# Side-chain changes in a nanobody against a viral adenosylmethionine decarboxylase

A phenylalanine on a helix marks the site studied here, with isoleucines, lysines and an arginine around it. The target is adenosylmethionine decarboxylase from an unclassified Prasinovirus, possibly a single domain of the protein, and the binder is a 116-residue nanobody. All structures here are computed, and every outcome rests on a prediction for the interface rather than on a measured affinity.

Target: MKHLIGLLEDCEIKTIQELDERMTRVAKFCEFTVVSQAFHQFEPFGATGVLVLAESHFSAHTYPEHRKVYLDVFCCSADFDPKKCAKIIEIIFGGKLEWQVVIR

Starting nanobody: QVQLQESGGGLVQAGGSLRLSCVASGRTFDDYYDVWFRQAPGKERKFVAAILEDLIRYAESVKGRFTISRDNAKNTVHLQMNSLKPEDTAVYYCHSYDFRSGKEYWGKGTQVTVSS

Co-folded model of the target and the binder:
Amino acid sequence: MKHLIGLLEDCEIKTIQELDERMTRVAKFCEFTVVSQAFHQFEPFGATGVLVLAESHFSAHTYPEHRKVYLDVFCCSADFDPKKCAKIIEIIFGGKLEWQVVIR
Amino acid sequence: QVQLQESGGGLVQAGGSLRLSCVASGRTFDDYYDVWFRQAPGKERKFVAAILEDLIRYAESVKGRFTISRDNAKNTVHLQMNSLKPEDTAVYYCHSYDFRSGKEYWGKGTQVTVSS
């Protein structure tokens, strides 16, 4: 199974609303089925979000003071394409994504 | 096959306005990431503006002066350029990324020249 692990540089996301909008749109274009979600707002800003997918998860942690987002996508689907997913993340979040795939 | 055709370029005085259009033929879906790039003579091609559904981004140098929009019924992307400066002089390229196929498409470009 493929586990995409990434660091997004030059990306400033401060709020749950911003993060939810980005993660949900990534799930749409990656054709993930979202079954539930959890978000937490940090003060003065920054957010953590998890989308529970039908067969895995998508998580992100924002550090807007450093203009960074740490994220991972674990998907059990045989059709999961990490390279395509990484491109979609970079388009939707903005910034520059550094990523790798861990086979599990 | 998707083809992109830009129009609306030309010569304009500083402070003037132009409206660029990019007509996309051969596409019937709205799952495209559309981008305007520009390239000044002797320089690298640079990002100007992008649109995906209601997600819109601008380069800092054009914020507040340029507006990107998309008419899905006409498969057309627009770039409204106001308060033009000589620094905006470039060939403007339309670019599309197709989420379904992963393919990228480029137009041939339209020249914008802003005189002082």

Residues are numbered sequentially along each chain, not by an antibody scheme. Each variant is made from, and compared with, the best design so far, called the parent.

## 1. Leu55 to Ile

Leu55, in the binder's CDR2, rests against the target's Ile92 and is changed to Ile. From what the model says, this likely diminishes binding, so the starting design remains the parent. Ile55 reaches the target's Arg25 as well as Ile92, but the binder's Leu52 loses touch with Ile92. Branching nearer the backbone may disturb the neighboring packing in this parent.

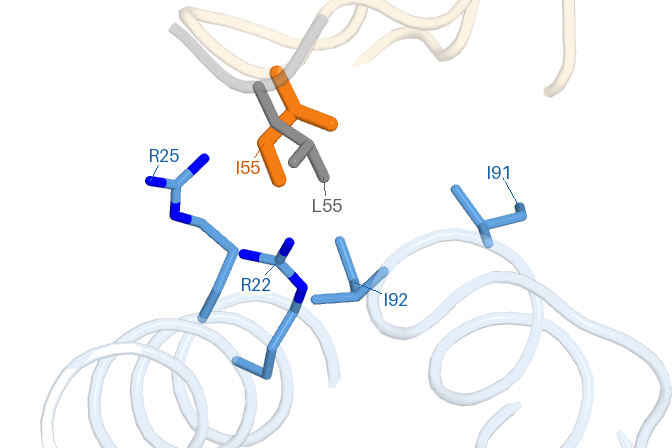
Leu55 to Ile, with the old side chain in gray, the new one in orange, and target residues Arg22, Arg25, Ile91 and Ile92 in blue. These views use one predicted model apiece and draw its polar contacts as dashes; some don't hold up in repeat predictions, and the text doesn't count them.

## 2. Tyr97 to Asn

Tyr97, in CDR3, lies against the target's Lys87 and Ile91 and is changed to Asn. Predicted binding deteriorates sharply, and the change is dropped. The model finds no reliable placement for the binder. A short polar amide probably cannot cover the isoleucine and the lysine's hydrocarbon stem as a ring does.

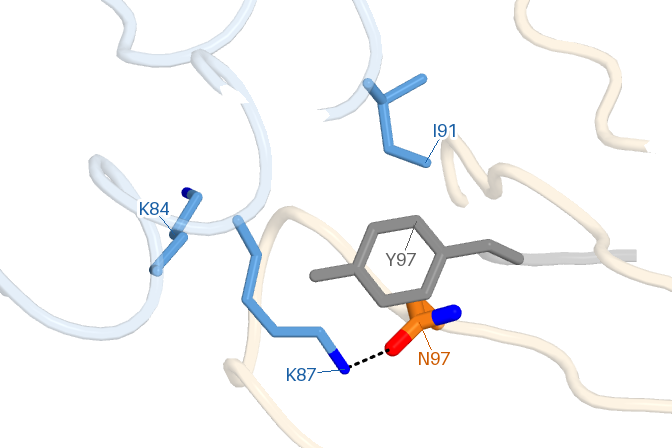
Tyr97 to Asn, with target Lys84, Lys87 and Ile91.

## 3. Asp31 to Trp

Asp31, in CDR1, touches the target's Phe29 and is changed to Trp. The modeled complex suggests tighter binding, and this variant becomes the parent. Trp31 keeps the Phe29 contact and extends over the target's Lys28 and Glu31. The broad indole plausibly buries more surface, and it removes a negative charge from beside a nonpolar ring.

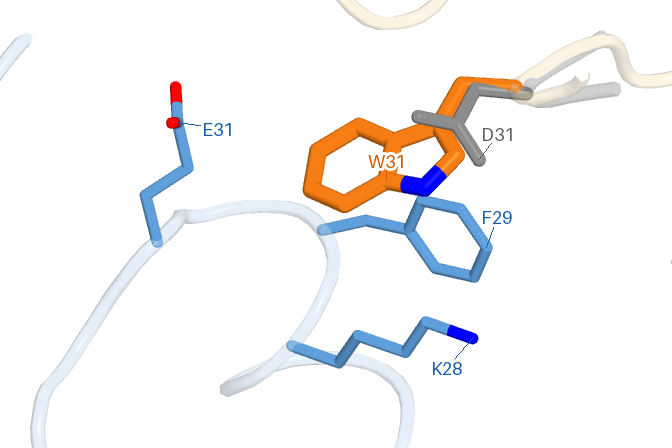
Asp31 to Trp, with target Lys28, Phe29 and Glu31.

## 4. Tyr97 to Arg

The binder's Tyr97, which covers the target's Lys87 and Ile91, is changed to Arg. The variant loses much of its predicted affinity and is set aside. Arg97 still touches Lys87, bringing positive charges together, and leaves Ile91. The binder's Glu104 also loses its salt bridge to Lys87, and Arg57 its hydrogen bond to the backbone of the target's Phe93. Repulsion and lost nonpolar cover probably both contribute.

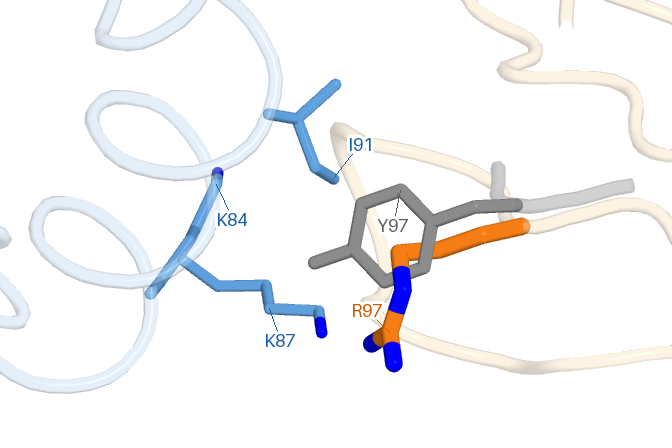
Tyr97 to Arg, with target Lys84, Lys87 and Ile91.

## 5. Leu55 to Asn

The binder's Leu55, which in this parent contacts the target's Arg25 and Ile92, is changed to Asn. According to the model, binding likely weakens, and Leu stays. Asn55 only grazes Arg25, and neither it nor the binder's Leu52 reaches Ile92. Arg57 also loses its bond to the target's Phe93 backbone, although Asp54 escapes a nearby like charge, the target's Glu21. The amide appears to be a poor partner for Ile92.

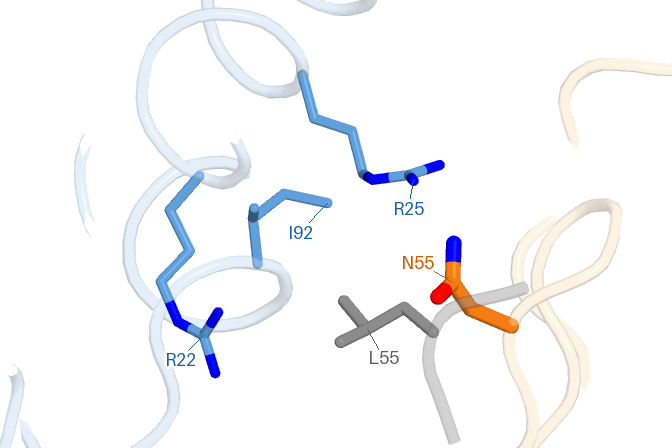
Leu55 to Asn, with target Arg22, Arg25 and Ile92.

## 6. Phe99 to Leu

Phe99, in CDR3, is changed to Leu. Its ring sits against the target's Phe29, Ile88 and Ile91, and its backbone hydrogen-bonds to Lys84. Computed binding improves, and Leu99 is carried forward. It retains only the Phe29 and Ile88 contacts, while the binder's Glu104 salt bridge to Lys87 and the Arg57 bond to the Phe93 backbone both disappear. The contacts do not explain the gain, though the smaller side chain may fit more easily.

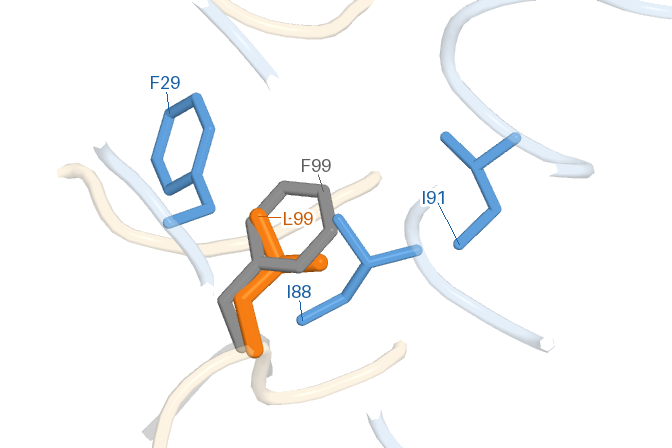
Phe99 to Leu, with target Phe29, Ile88 and Ile91.

## 7. Leu52 to Phe

Leu52, in CDR2, touches the target's Phe29 and is changed to Phe. The modeled complex indicates that binding tightens, making this the new parent. Phe52 spans the target's Phe29 and Ile91, and the binder's Leu99 now also reaches Ile91. The binder's Glu53 gives up its salt bridge to Lys28, while Arg57 is no longer near the target's similarly charged Arg22. The ring probably fills the nonpolar space between the helices more completely.

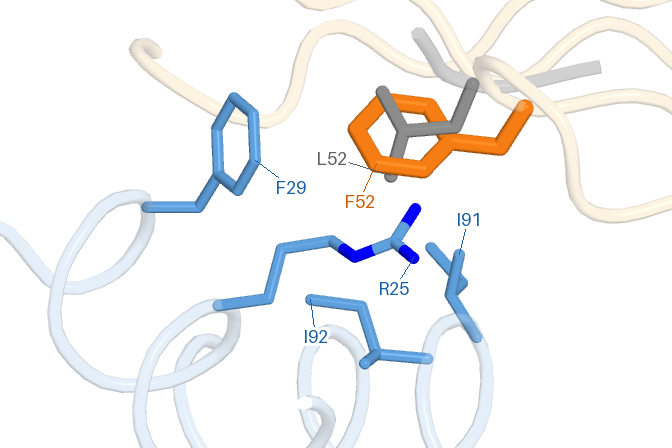
Leu52 to Phe, with target Arg25, Phe29, Ile91 and Ile92.

## 8. Phe29 to His, Leu55 to Ile and Tyr97 to Trp

The binder's own Phe29, a CDR1 residue with no lasting target contact, becomes His. Leu55, against the target's Arg25 and Ile92, becomes Ile, and Tyr97, against Lys87 and Ile91, becomes Trp. The variant gains predicted affinity, and all three changes pass into the parent.

His29 makes no lasting contact either, and Ile55 keeps the same partners. Trp97 stretches along the target's Lys84, Lys87, Ile88 and Ile91. The binder's Trp31 regains contact with Lys28, while Leu99 leaves Ile91. The indole's wider reach is a plausible cause, particularly as Ile55 alone was unfavorable in an earlier parent, but this variant cannot apportion the credit.

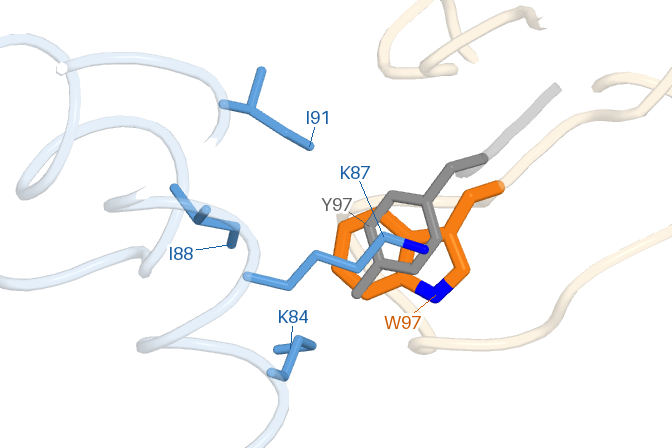
Tyr97 to Trp, with target Lys84, Lys87, Ile88 and Ile91.

## 9. Tyr33 to Phe, Asp54 to Gly and Leu99 to Phe

Tyr33, a CDR1 residue against the target's Ile91, becomes Phe. Asp54, salt-bridged to the target's Arg25, becomes Gly, and Leu99, against Phe29 and Ile88, returns to Phe. From what the model says, binding likely falls steeply, and none of the changes is kept.

Phe33 holds Ile91 and Phe99 reaches it too, but the binder's Phe52 loses it. Gly54 makes no lasting contact, and the binder's Glu53 trades its Arg25 salt bridge for a backbone hydrogen bond. Lost charge pairing and crowding around Ile91 are both possible causes.

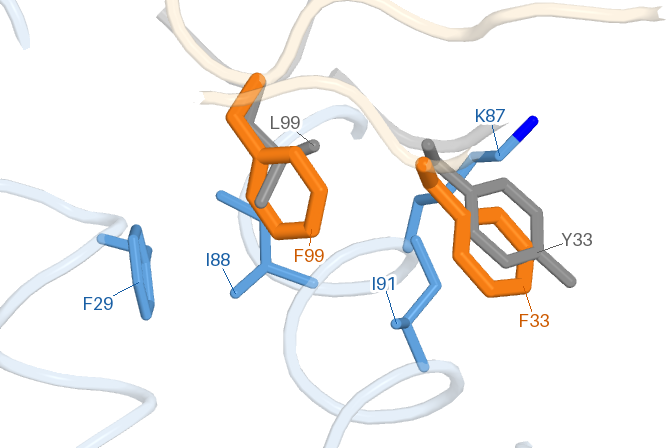
Leu99 to Phe and Tyr33 to Phe, with target Phe29, Lys87, Ile88 and Ile91.

## 10. Trp97 to Ala

The binder's Trp97, lying along the target's Lys84, Lys87, Ile88 and Ile91, is changed to Ala. Binding is predicted to deteriorate severely, and the parent stands. No dependable complex emerges. A methyl group would leave this stretch of helix largely uncovered, which suggests that the ring anchors the binder.

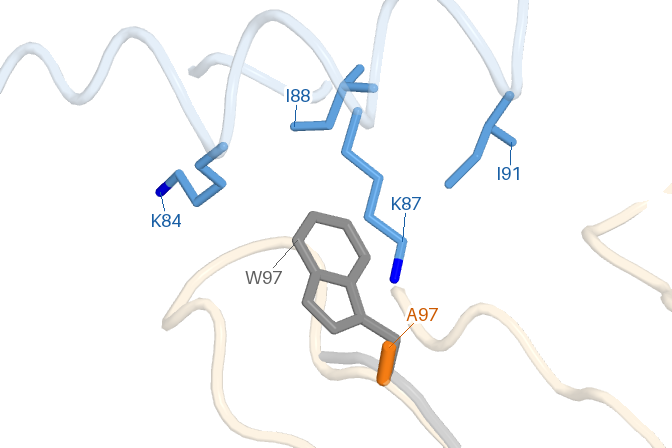
Trp97 to Ala, laid onto the parent's pose, with target Lys84, Lys87, Ile88 and Ile91.

## 11. Glu53 to Gln, Arg57 to Ile and Ser101 to Tyr

The binder's Glu53, which pairs with the target's Arg25 and touches Phe29, becomes Gln. Arg57, hydrogen-bonded to the target's Ile91 backbone, becomes Ile, and Ser101, which skims Lys84, becomes Tyr. The model suggests much looser binding, and the variant is discarded. Its position on the target is uncertain. Gln lacks the charge for a salt bridge, Ile lacks a side-chain hydrogen-bond donor, and Tyr adds bulk, but their effects cannot be separated.

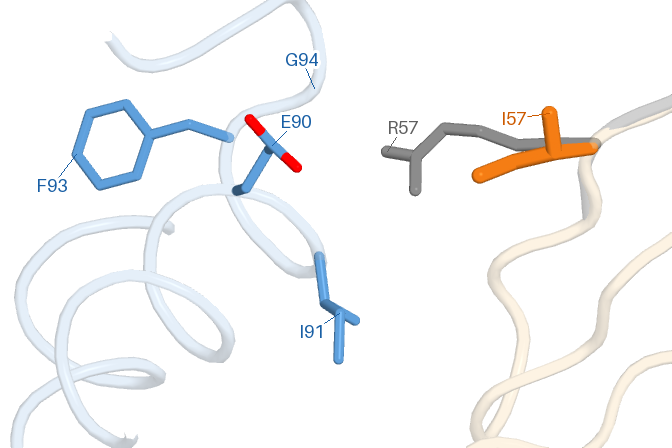
Arg57 to Ile, laid onto the parent's pose, with target Glu90, Ile91, Phe93 and Gly94.

## 12. Arg57 to Lys

Arg57, in CDR2, donates a hydrogen bond to the backbone of the target's Ile91 and is changed to Lys. The variant keeps about the same predicted affinity, and the parent retains Arg. Lys57 bonds to the backbone of the target's Glu90 instead. Either long, positive side chain seems able to serve the carbonyl groups at the end of this helix.

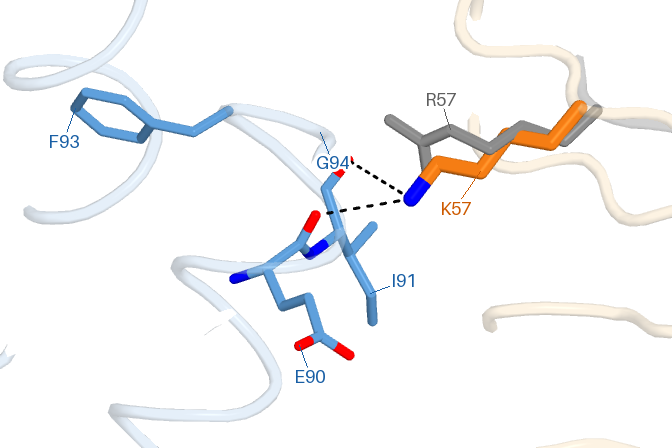
Arg57 to Lys, with target Glu90, Ile91, Phe93 and Gly94.

## 13. Trp97 to Gln

The binder's Trp97, spanning the target's Lys84, Lys87, Ile88 and Ile91, is changed to Gln. The model points to greatly diminished binding, so Trp stays. Gln97 touches only Lys87. The binder's Tyr33 picks up Lys87, and Leu99 shifts from the target's Phe29 to Ile91, apparently without compensating. Together with the Asn, Arg and Ala variants, this implies that the position needs a broad ring surface that length alone cannot supply.

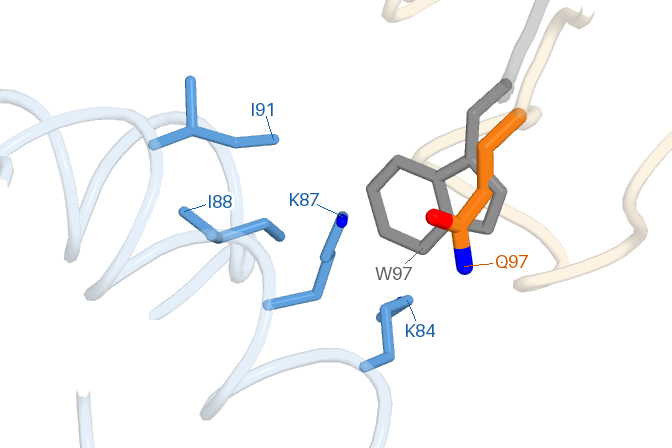
Trp97 to Gln, with target Lys84, Lys87, Ile88 and Ile91.

## 14. Tyr33 to Trp

The binder's Tyr33, resting on the target's Ile91, is changed to Trp. Predicted binding remains comparable, and the change is not adopted. Trp33 contacts the same isoleucine and finds no further partner. The position seems to have room for a larger ring but little use for its extra surface.

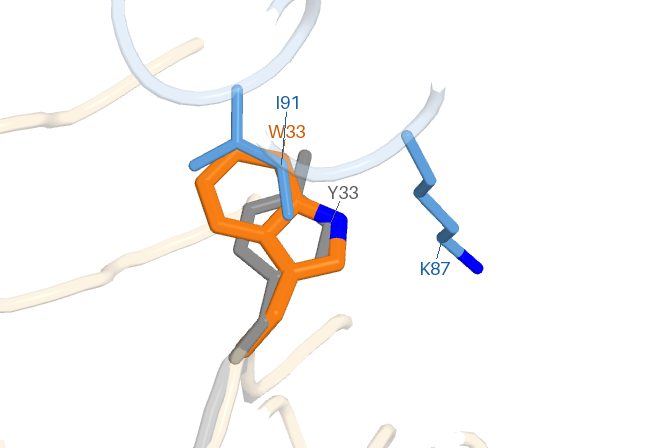
Tyr33 to Trp, with target Lys87 and Ile91.

## 15. Tyr33 to Trp, Phe52 to Met and Asp54 to Tyr

The binder's Tyr33, on the target's Ile91, becomes Trp. Phe52, which in this parent touches the target's Phe29, Ile91 and Ile92, becomes Met, and Asp54, paired with Arg25, becomes Tyr. The modeled complex suggests looser binding, and the parent is unchanged.

Trp33 keeps Ile91, but Met52 holds only Phe29 and Tyr54 merely brushes Arg25. The binder's Glu53 gains a salt bridge to Lys28. Since Trp33 alone made little difference, the loss probably comes from thinner packing at 52, the missing charge at 54, or both.

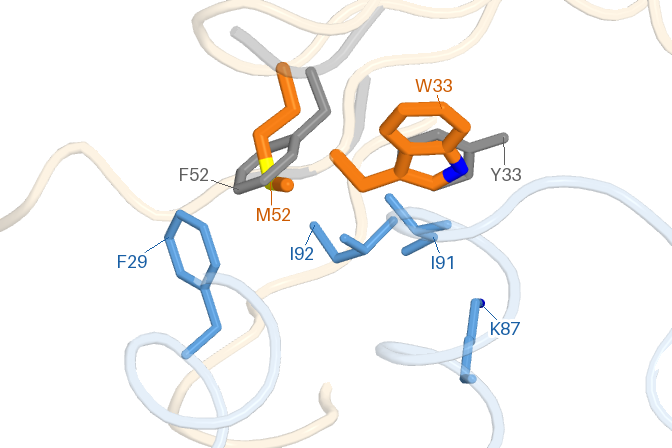
Phe52 to Met and Tyr33 to Trp, with target Phe29, Lys87, Ile91 and Ile92.

## 16. Gly102 to Arg

Gly102, in CDR3, makes marginal contact with the target's Lys84 and is changed to Arg. The variant loses predicted affinity and is not carried forward. Arg102 lies against the target's Asp81 and Lys84 and forms a salt bridge with Asp81, so the contacts alone do not account for the loss. The loop may depend on glycine's flexibility, or the nearby lysine may offset the new charge pair.

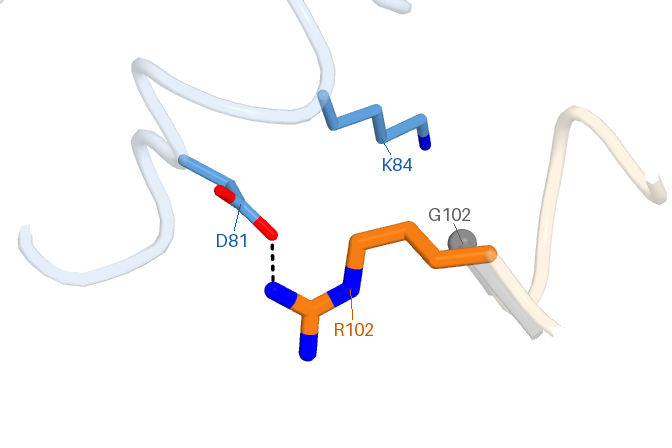
Gly102 to Arg, with target Asp81 and Lys84.

## 17. Phe52 to Glu

The binder's Phe52, set among the target's Phe29, Ile91 and Ile92, is changed to Glu. From what the model says, binding likely drops sharply, and Phe is retained. The binder cannot be placed with confidence. The change removes the ring and would bury a carboxylate among nonpolar side chains, probably at a high cost in lost hydration.

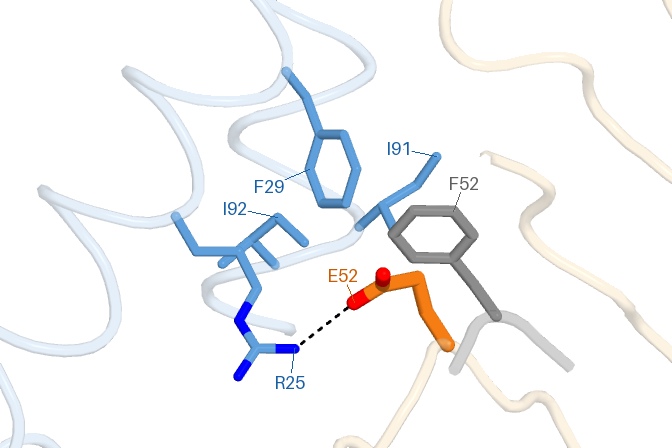
Phe52 to Glu, with target Arg25, Phe29, Ile91 and Ile92.

## 18. Ser101 to Val

Ser101, in CDR3, only skims the target's Lys84 and is changed to Val. Computed binding stays comparable, and the parent keeps Ser. Val101 makes the same faint contact. The side chain probably lies too far from the target for added nonpolar surface to matter.

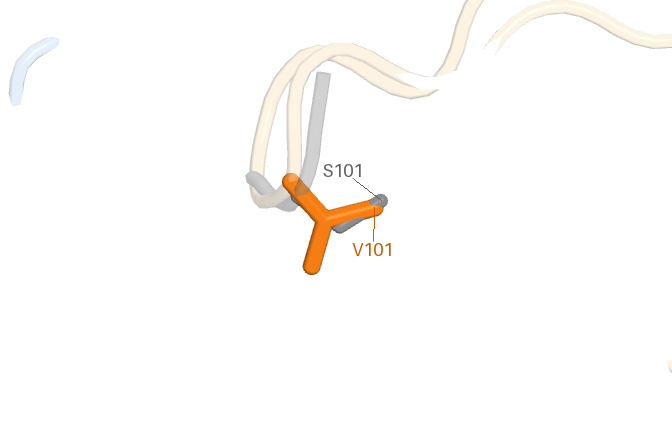
Ser101 to Val, with no target residue close enough to be drawn.

## 19. Ser101 to Gly

The binder's Ser101, at the fringe of the target's Lys84, is changed to Gly. The modeled complex suggests essentially unchanged binding, and the parent stands. Gly101 has no lasting target contact. As with Val, the result implies that the serine hydroxyl contributes little.

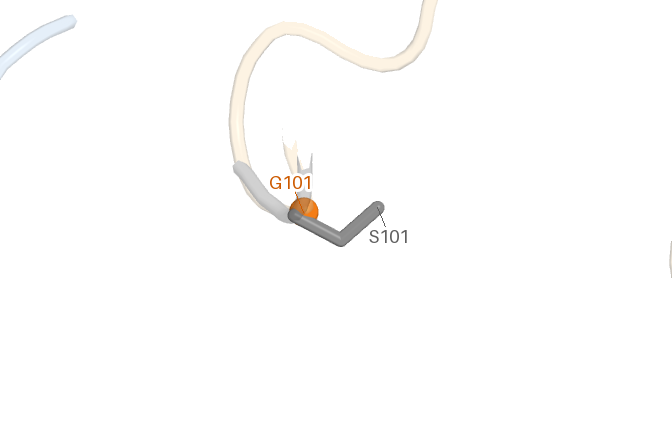
Ser101 to Gly, with no target residue close enough to be drawn.

## The best design and what the target favors

The best design is variant 8, which carries His29, Trp31, Phe52, Ile55, Trp97 and Leu99. It is predicted to bind far better than the starting nanobody, and its interface is modeled with confidence.

Best design: QVQLQESGGGLVQAGGSLRLSCVASGRTHDWYYDVWFRQAPGKERKFVAAIFEDIIRYAESVKGRFTISRDNAKNTVHLQMNSLKPEDTAVYYCHSWDLRSGKEYWGKGTQVTVSS

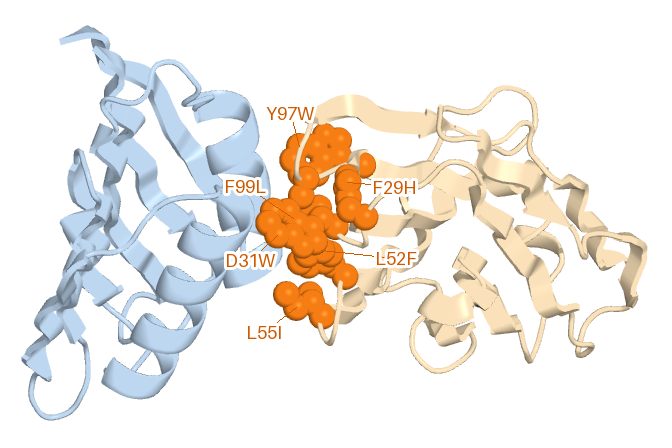
The whole final complex, with the target in pale blue, the binder in pale orange, and side chains that differ from the start as orange spheres.

The predictions favor close nonpolar cover of the target's Phe29, Ile88, Ile91 and Ile92. Binder position 97 is especially demanding and calls for a large aromatic ring along Lys87 and Ile91. Phe suits position 52, between Phe29 and the isoleucines, and Trp suits position 31, over Lys28, Phe29 and Glu31. Larger is not always preferred: Leu is favored over Phe at 99, and Tyr and Trp serve about equally at 33. Position 55 favors an aliphatic side chain against Ile92, with Leu ahead of Ile in the only direct comparison.

Around this core, the favored designs keep acidic residues at binder positions 53 and 54 facing the target's Arg25, although neither was changed alone. They also have Arg or Lys at 57 to bond with the backbone at the helix end, and the final model shows a hydrogen bond from the binder's Arg100 backbone to Lys84. Position 101 accepts Ser, Val or Gly. The predictions disfavor small, amide or positively charged side chains at 97, a carboxylate at 52, Asn at 55, and Arg in place of Gly102, even though it adds a salt bridge.